The target is a zinc finger DksA/TraR C4-type domain-containing protein.

Target sequence: MEKNLLKKFQKKLIEMKNEILDDVAIENKRFEEEKEVESYSEEYDLANSILENNLRENLEENDYKMLKQIEKALSRIEEGTYDICEVCGNEIELDRLEMIPYATKCSKCAKKK

Starting minibinder sequence: SELDAIIRSLEILLTNIRESMQFFSPAERARGERIIRKAERLLAEVEAARAGGPPPSPDEVDRFRFRLMRIHHNFASLLEESRERRRRQ

In silico complex, binder last:
């Protein structure tokens, strides 16, 4: 896949990730306003552990699964395997990636499940 | 227009969610309220974009559609889980 097209998909995936994470931030802010707590924690916890717990508690399961699939797609861009079906090893169709940027399977392999 | 279609979809969705709330357990109702808040927030944003001067870019419309699609999926899952619970008890 051409490098400029990969950057376009990467940007779109990051935007989709941020849209999902914005739901968590909005609900956290609403909760803080109701309880008069600060917007940011000052505790020494691993940032990923705190974020992961908030995601599981504050996202619908479909959103959480989609976020994980987006993160996987972003890793595959970095690894150079973004457009390679994880099941059969064939290329993922470009029109499929345009509709579903976080797809990791070609249309044929996606239908088998 | 594309924004009009999104607004119409959100209005129908909100009507359906609100009507379904009577069948929800307390936990399901809390999830439904979060979905309603997301849908109302999106509706307000799309209405503001329609009322604004320049039309939104294709990227902005794509972001609206992505949010709408997620709200649809979340409601469909909630509704099916509620129906499954009621079938068992």
């Amino acid at each position: 896949m051409e490098k400029n097209l990969l950057k376009k998909f990467q940007k779109k995936l990051i935007e989709m990730k941020n849209e999902i994470l914005d739901d968590v931030a909005i609900e956290n802010k609403r909760f803080e306003e109701e309880k008069e707590v600060e917007s940011y924690s000052e505790e020494y916890d691993l940032a990923n552990s705190i974020l992961e717990n908030n995601l599981r508690e504050n996202l619908e399961e479909n959103d959480y699964k989609m976020l994980k699939q987006i993160e996987k797609a972003l890793s595959r861009i970095e690894e150079g395997t973004y457009d390679i079906c994880e099941v059969c090893g064939n290329e993922i169709e470009l029109d499929r990636l345009e509709m579903i940027p976080y797809a990791t399977k070609c249309s044929k392999c996606a239908k088998k499940k | 227009s594309e924004l009009d279609a999104i607004i119409r979809s959100l209005e129908i969705l909100l009507t359906n969610i609100r009507e379904s709330m009577q069948f929800f357990s307390p936990a399901e109702r809390a999830r439904g309220e979060r979905i309603i808040r997301k849908a109302e927030r999106l509706l307000a944003e799309v209405e503001a974009a329609r009322a604004g001067g320049p039309p939104p870019s294709p990227d902005e419309v794509d972001r609206f559609r992505f949010r709408l699609m997620r709200i649809h999926h979340n409601f469909a899952s909630l509704l099916e889980e509620s129906r499954e619970r009621r079938r068992r008890q």

All structures and outcomes described here were computed by structure prediction, and none was measured experimentally.

## Variant 1: K38A and F66M

With K38A in binder helix 2 and F66M in helix 3, computed binding went down sharply. K38 had formed salt bridges with target D23 and D63, while the F66 ring lay against target M16, E19, I20 and M66. The variant could not be placed reliably on the target. Losing either the positive charge or the aromatic packing could have been responsible.

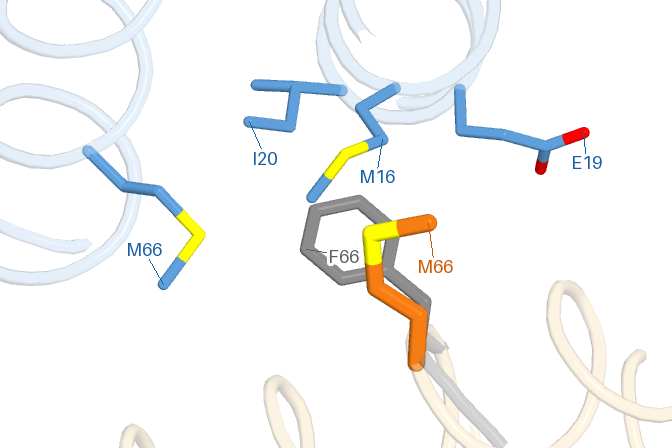
F66M laid onto the earlier design's pose beside target M16, E19, I20 and M66, with the old side chain gray, the new one orange and target residues blue. Each close-up shows one of several predicted models, with close polar atoms joined by dashes; a bond that most other predictions lack is treated as absent in the text.

## Variant 2: A5E and N74H

Pairing A5E in helix 1 with N74H in helix 3 was predicted to diminish binding. A5 had no lasting contact, but N74 had rested on target E60 and hydrogen-bonded to target D63. No dependable pose emerged. The histidine is the likelier cause, since its ring may not reproduce an amide's hydrogen-bond geometry.

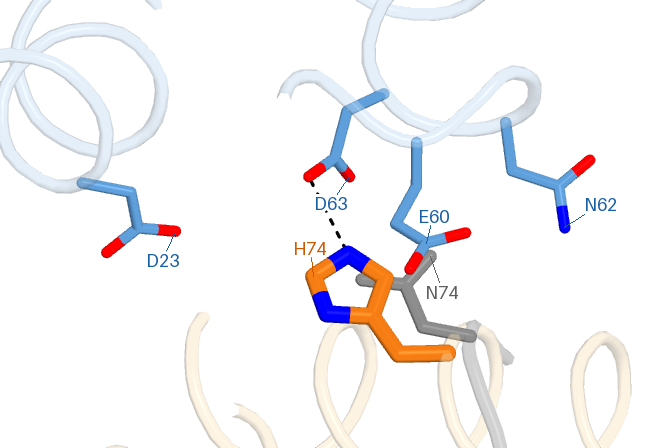
N74H with target D23, E60, N62 and D63.

## Variant 3: F66Y and R67H

The neighboring helix 3 swaps F66Y and R67H were expected to give a much weaker binder. R67 had lain along target E19 in a salt bridge, which a short, mostly neutral histidine would struggle to keep. Tyrosine added a hydroxyl to a ring that had occupied a largely hydrophobic patch. Either could be costly, but the variant's placement was too uncertain to tell.

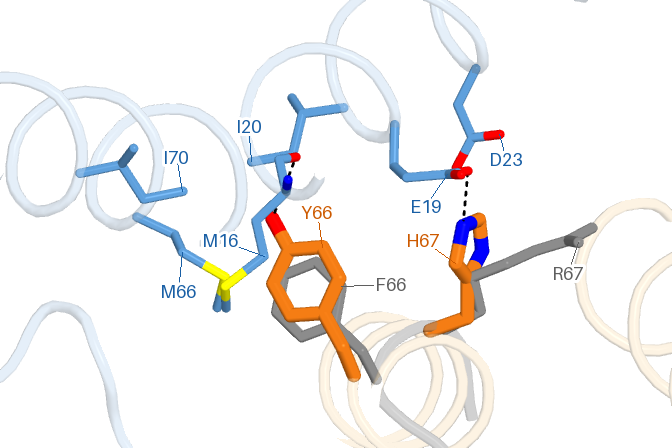
F66Y and R67H with target M16, E19, I20, D23, M66 and I70.

## Variant 4: H73L

H73L, in helix 3, was predicted to boost binding, and this variant became the working design. Histidine and leucine made the same backbone hydrogen bond to target N62, and elsewhere binder R63 settled against target E19. The contacts hardly explain the gain, although leucine's greater preference for helices may have steadied this segment.

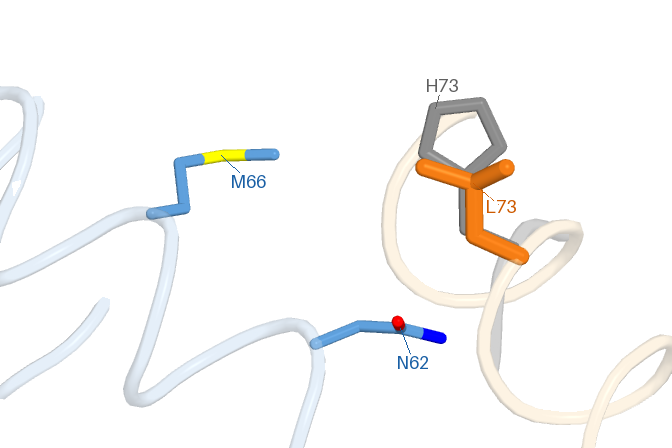
H73L with target N62 and M66.

## Variant 5: F66Y and R70I

Computed binding fell far below that of the working design when F66Y was combined with R70I. In helix 3, R70 had laid its aliphatic stem on target I20 and M66, which binder F66 also touched, and paired its charged tip with target D23 and D63. Isoleucine offers only the hydrophobic half of that chemistry. No trustworthy pose was found, and the tyrosine's share in the loss again could not be separated.

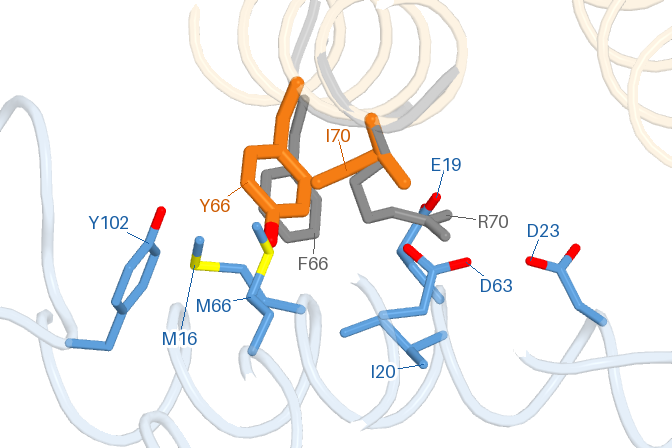
F66Y and R70I laid onto the earlier design's pose, with target M16, E19, I20, D23, D63, M66 and Y102.

## Variant 6: I35L

The helix 2 swap I35L left computed binding essentially unchanged and was not kept. Isoleucine had only grazed target E60, and leucine made no persistent contact, as suits a peripheral position. A new hydrogen bond from binder N74 to target N62 brought no evident benefit.

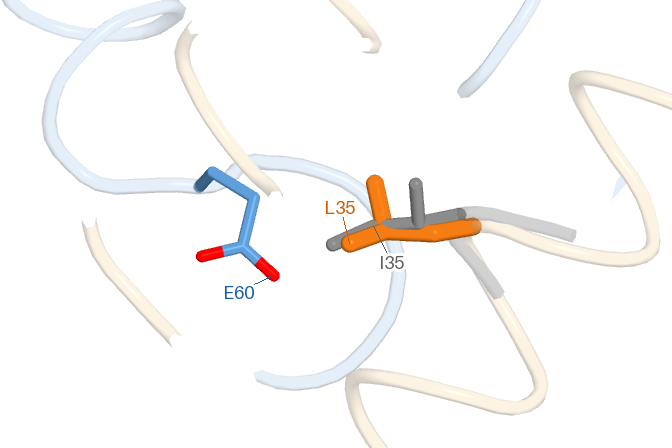
I35L with target E60.

## Variant 7: N74Q

On its own, N74Q was expected to make a weaker binder. Glutamine preserved the packing on target E60 and the hydrogen bond to target D63, and binder R31 gained packing on that same glutamate. However, binder K38, R63 and S77 lost contacts with target D63, E19 and N62, respectively. In this background, the extra methylene may have disturbed the surrounding fit.

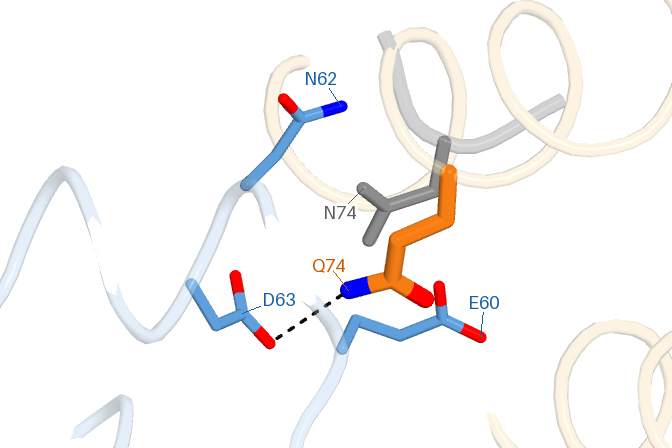
N74Q with target E60, N62 and D63.

## Variant 8: R41W and R63F

Computed binding went down with R41W in helix 2 and R63F in helix 3. Tryptophan did not maintain the contact R41 had made with target I26. Phenylalanine spread over target E15, M16 and E19 but gave up the salt bridge to E15. Other ion pairs rearranged: binder D59 and R70 picked up target K12 and E19, while binder R37 and K38 let go of target E27 and D63. Removing positive charge opposite so acidic a surface plausibly outweighed the new packing.

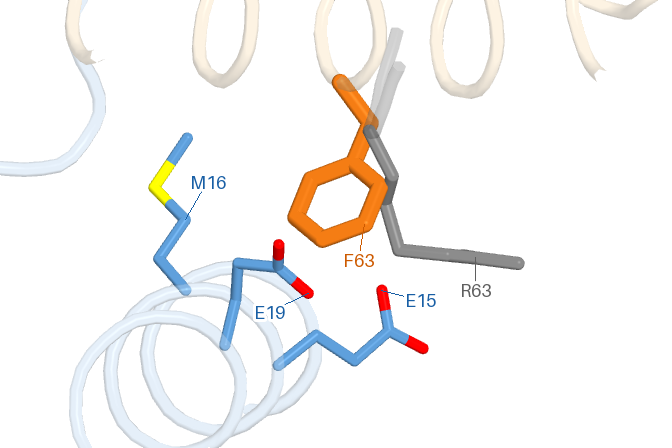
R63F with target E15, M16 and E19.

## Variant 9: R31M, R34Y and R37P

Together, R31M, R34Y and R37P in helix 2 were predicted to diminish binding greatly. R31 and R34 had formed salt bridges with target E60, and R37 with target E27. The binder shifted, bringing its M31 onto target L55 and R56 and its Y34 onto target E27, R30, F31 and L59, while P37 found no stable partner. The lost charges probably mattered, though proline may also have distorted the helix.

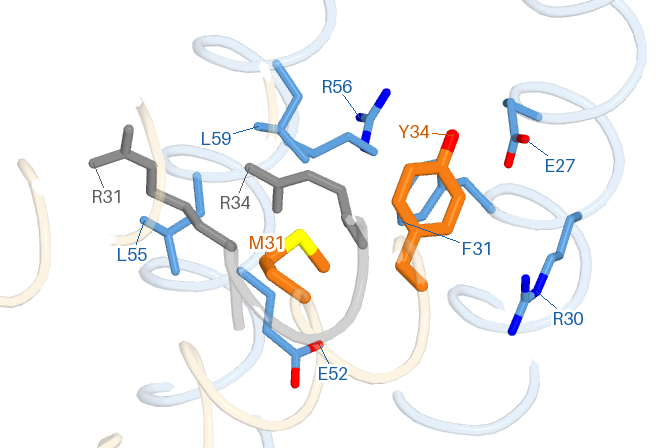
R34Y and R31M with target E27, R30, F31, E52, L55, R56 and L59.

## Variant 10: R41L

R41L was expected to bind about as well as the working design, which stayed as it was. Leucine only brushed target I26, and binder K38 lost its salt bridge to target D63. Neither interaction therefore seems essential, which suggests that variant 8 suffered from something other than the mere absence of R41.

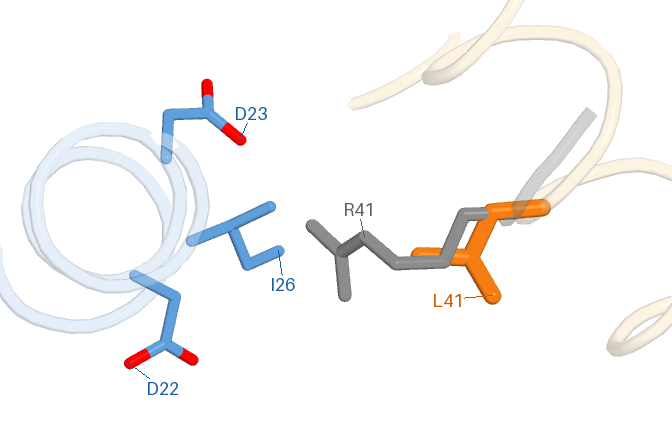
R41L with target D22, D23 and I26.

## Variant 11: E45D and D62Y

With E45D in helix 2 and D62Y in helix 3, computed binding went up, and both swaps were carried forward. Position 45 had no regular contact before or after. Binder D62 had formed a salt bridge with target K12, whereas tyrosine nestled against target K12, M16 and M99 and hydrogen-bonded to the M99 backbone. That broader footprint is the likely source of the gain, though it was not tested alone. Binder R34 also gained packing on target E27, while binder R67 lost its salt bridge and S77 its hydrogen bond.

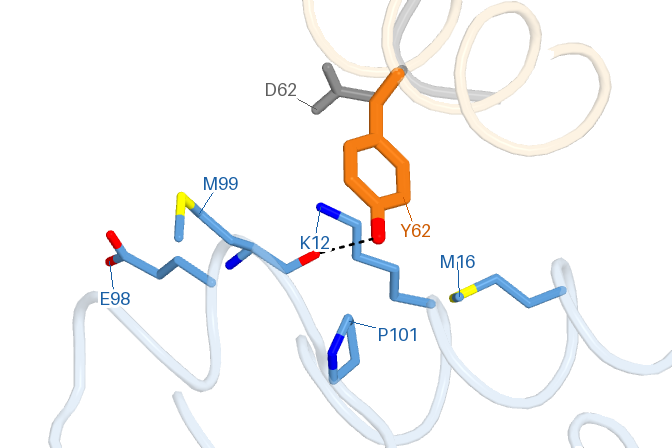
D62Y with target K12, M16, E98, M99 and P101.

## Variant 12: R34N, R63M and R70Y

A far weaker binder was expected from R34N, R63M and R70Y. All three arginines had engaged carboxylates: R34 with target E60, R63 with target E15 and E19, and R70 with target D23 and D63. With neutral replacements, no convincing pose remained. This fits a need for complementary charge, without showing which arginine mattered most.

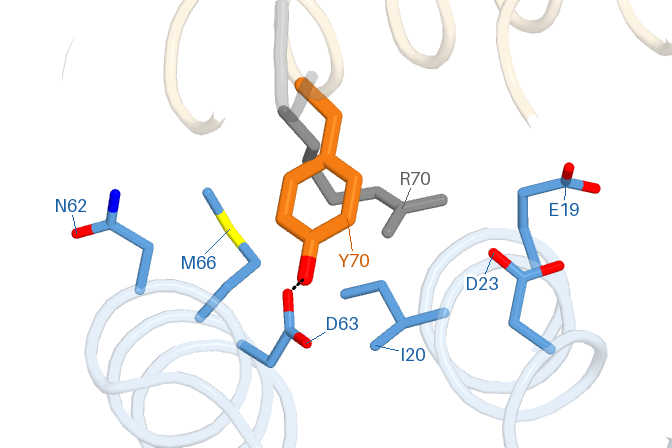
R70Y with target E19, I20, D23, N62, D63 and M66.

## Variant 13: M69Y and N74Q

Combining M69Y and N74Q in helix 3 lowered computed binding. Tyrosine leaned on target M66 as methionine had, and glutamine retained target E60 and D63. The losses appeared in helix 2, where R34 no longer lay against target E27 and K38 no longer paired with target D63. The pattern resembled N74Q alone, so the tyrosine's contribution was unclear.

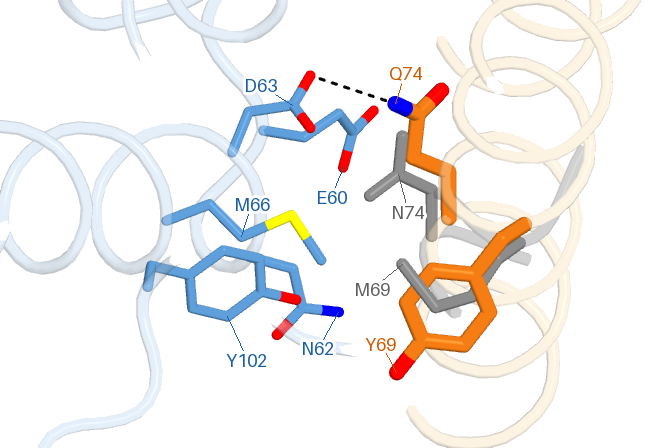
N74Q and M69Y with target E60, N62, D63, M66 and Y102.

## Variant 14: I12T, N74Q and A76P

I12T in helix 1, together with N74Q and A76P in helix 3, was predicted to boost binding, and all three entered the working design. Neither position 12 nor 76 engaged the target consistently, before or after. Q74 kept target E60 and D63 and now also packed against and hydrogen-bonded to target N62, while binder R67 recovered its salt bridge to target E19.

Since the earlier N74Q variants had lost ground, the accompanying swaps appear to matter. Proline may have bent the helix enough to reposition the glutamine, but no variant separated its effect from that of I12T.

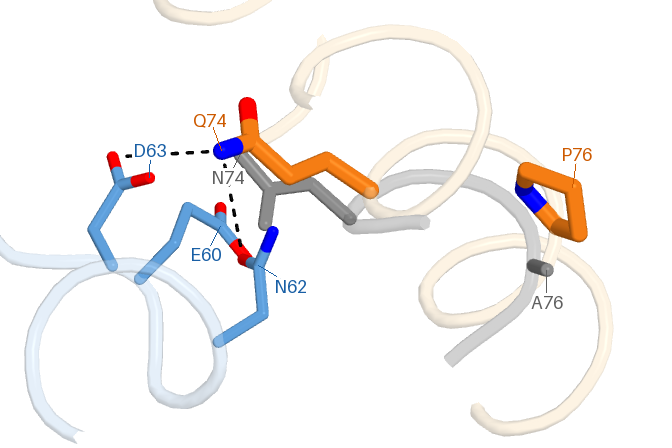
N74Q and A76P with target E60, N62 and D63.

## Variant 15: I35L and M69F

Computed binding dropped with I35L and M69F. Leucine again lost the faint touch on target E60, phenylalanine stayed on target M66, and binder Q74 stopped packing against target N62. As I35L had been neutral earlier, suspicion falls on M69F. Both variants with a ring at 69 fared worse, so flexible methionine may fit there more easily.

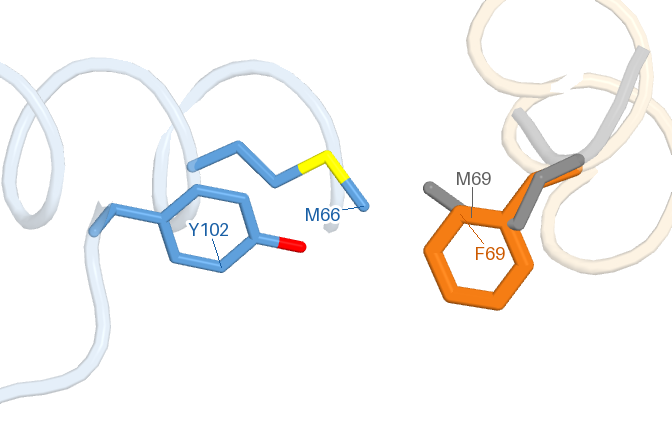
M69F with target M66 and Y102.

## Variant 16: Q22P

Q22P, in helix 1, made no appreciable difference to computed binding and was not retained. Neither residue held a contact with the target, consistent with a site outside the interface.

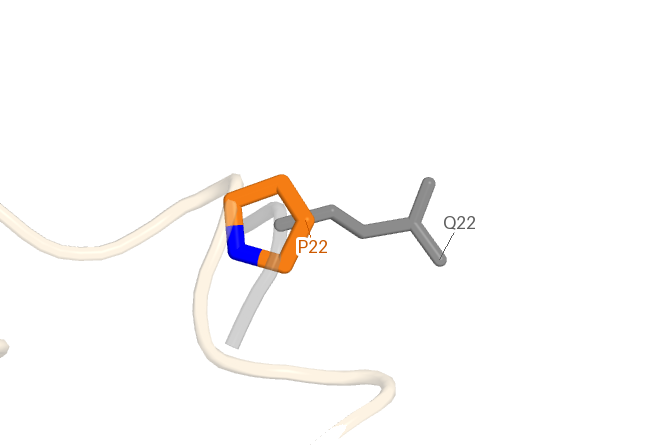
Q22P, with no target residue close enough to be drawn.

## The resulting design

Variant 14 was the best overall and was expected to be a far stronger binder than the start. It carried I12T, E45D, D62Y, H73L, N74Q and A76P, and its interface was predicted with confidence.

Final sequence: SELDAIIRSLETLLTNIRESMQFFSPAERARGERIIRKAERLLADVEAARAGGPPPSPDEVYRFRFRLMRIHLQFPSLLEESRERRRRQ

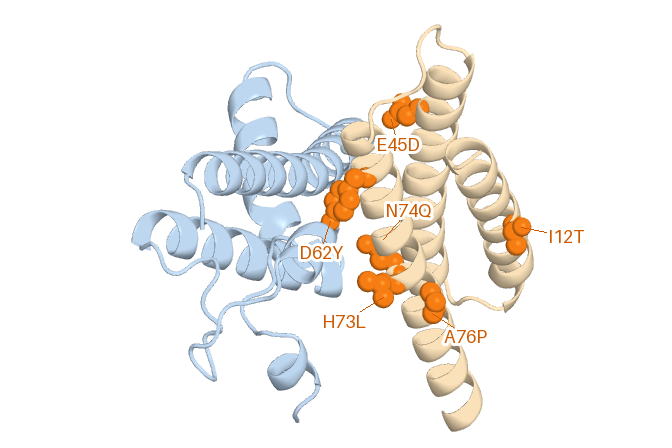
The whole final complex, with the target pale blue, the binder pale orange and side chains that differ from the start as orange spheres.

## What this target wants

The predictions favored positive charge on binder helices 2 and 3, arranged around a small hydrophobic center. In the final model, binder R31 paired with target E60, R37 with target E27, R63 with target E15, and R67 with target E19, while binder R34 and K38 supplied packing. R41 reached target D23 and E27, though leucine had been tolerated there. Binder R70 combined both kinds of chemistry, bridging target D23 and D63 while joining binder F66 and M69 over the patch formed by target M16, I20 and M66.

On either side, the predictions favored tyrosine at binder position 62, reaching target K12, M16 and the M99 backbone, and leucine at 73 followed by an amide at 74. That amide was best as asparagine unless I12T and A76P accompanied the glutamine.

They argued against removing several interface arginines at once, replacing F66 with methionine or tyrosine, or placing a ring at 69 or 74, although each of these warnings rests on variants with more than one swap.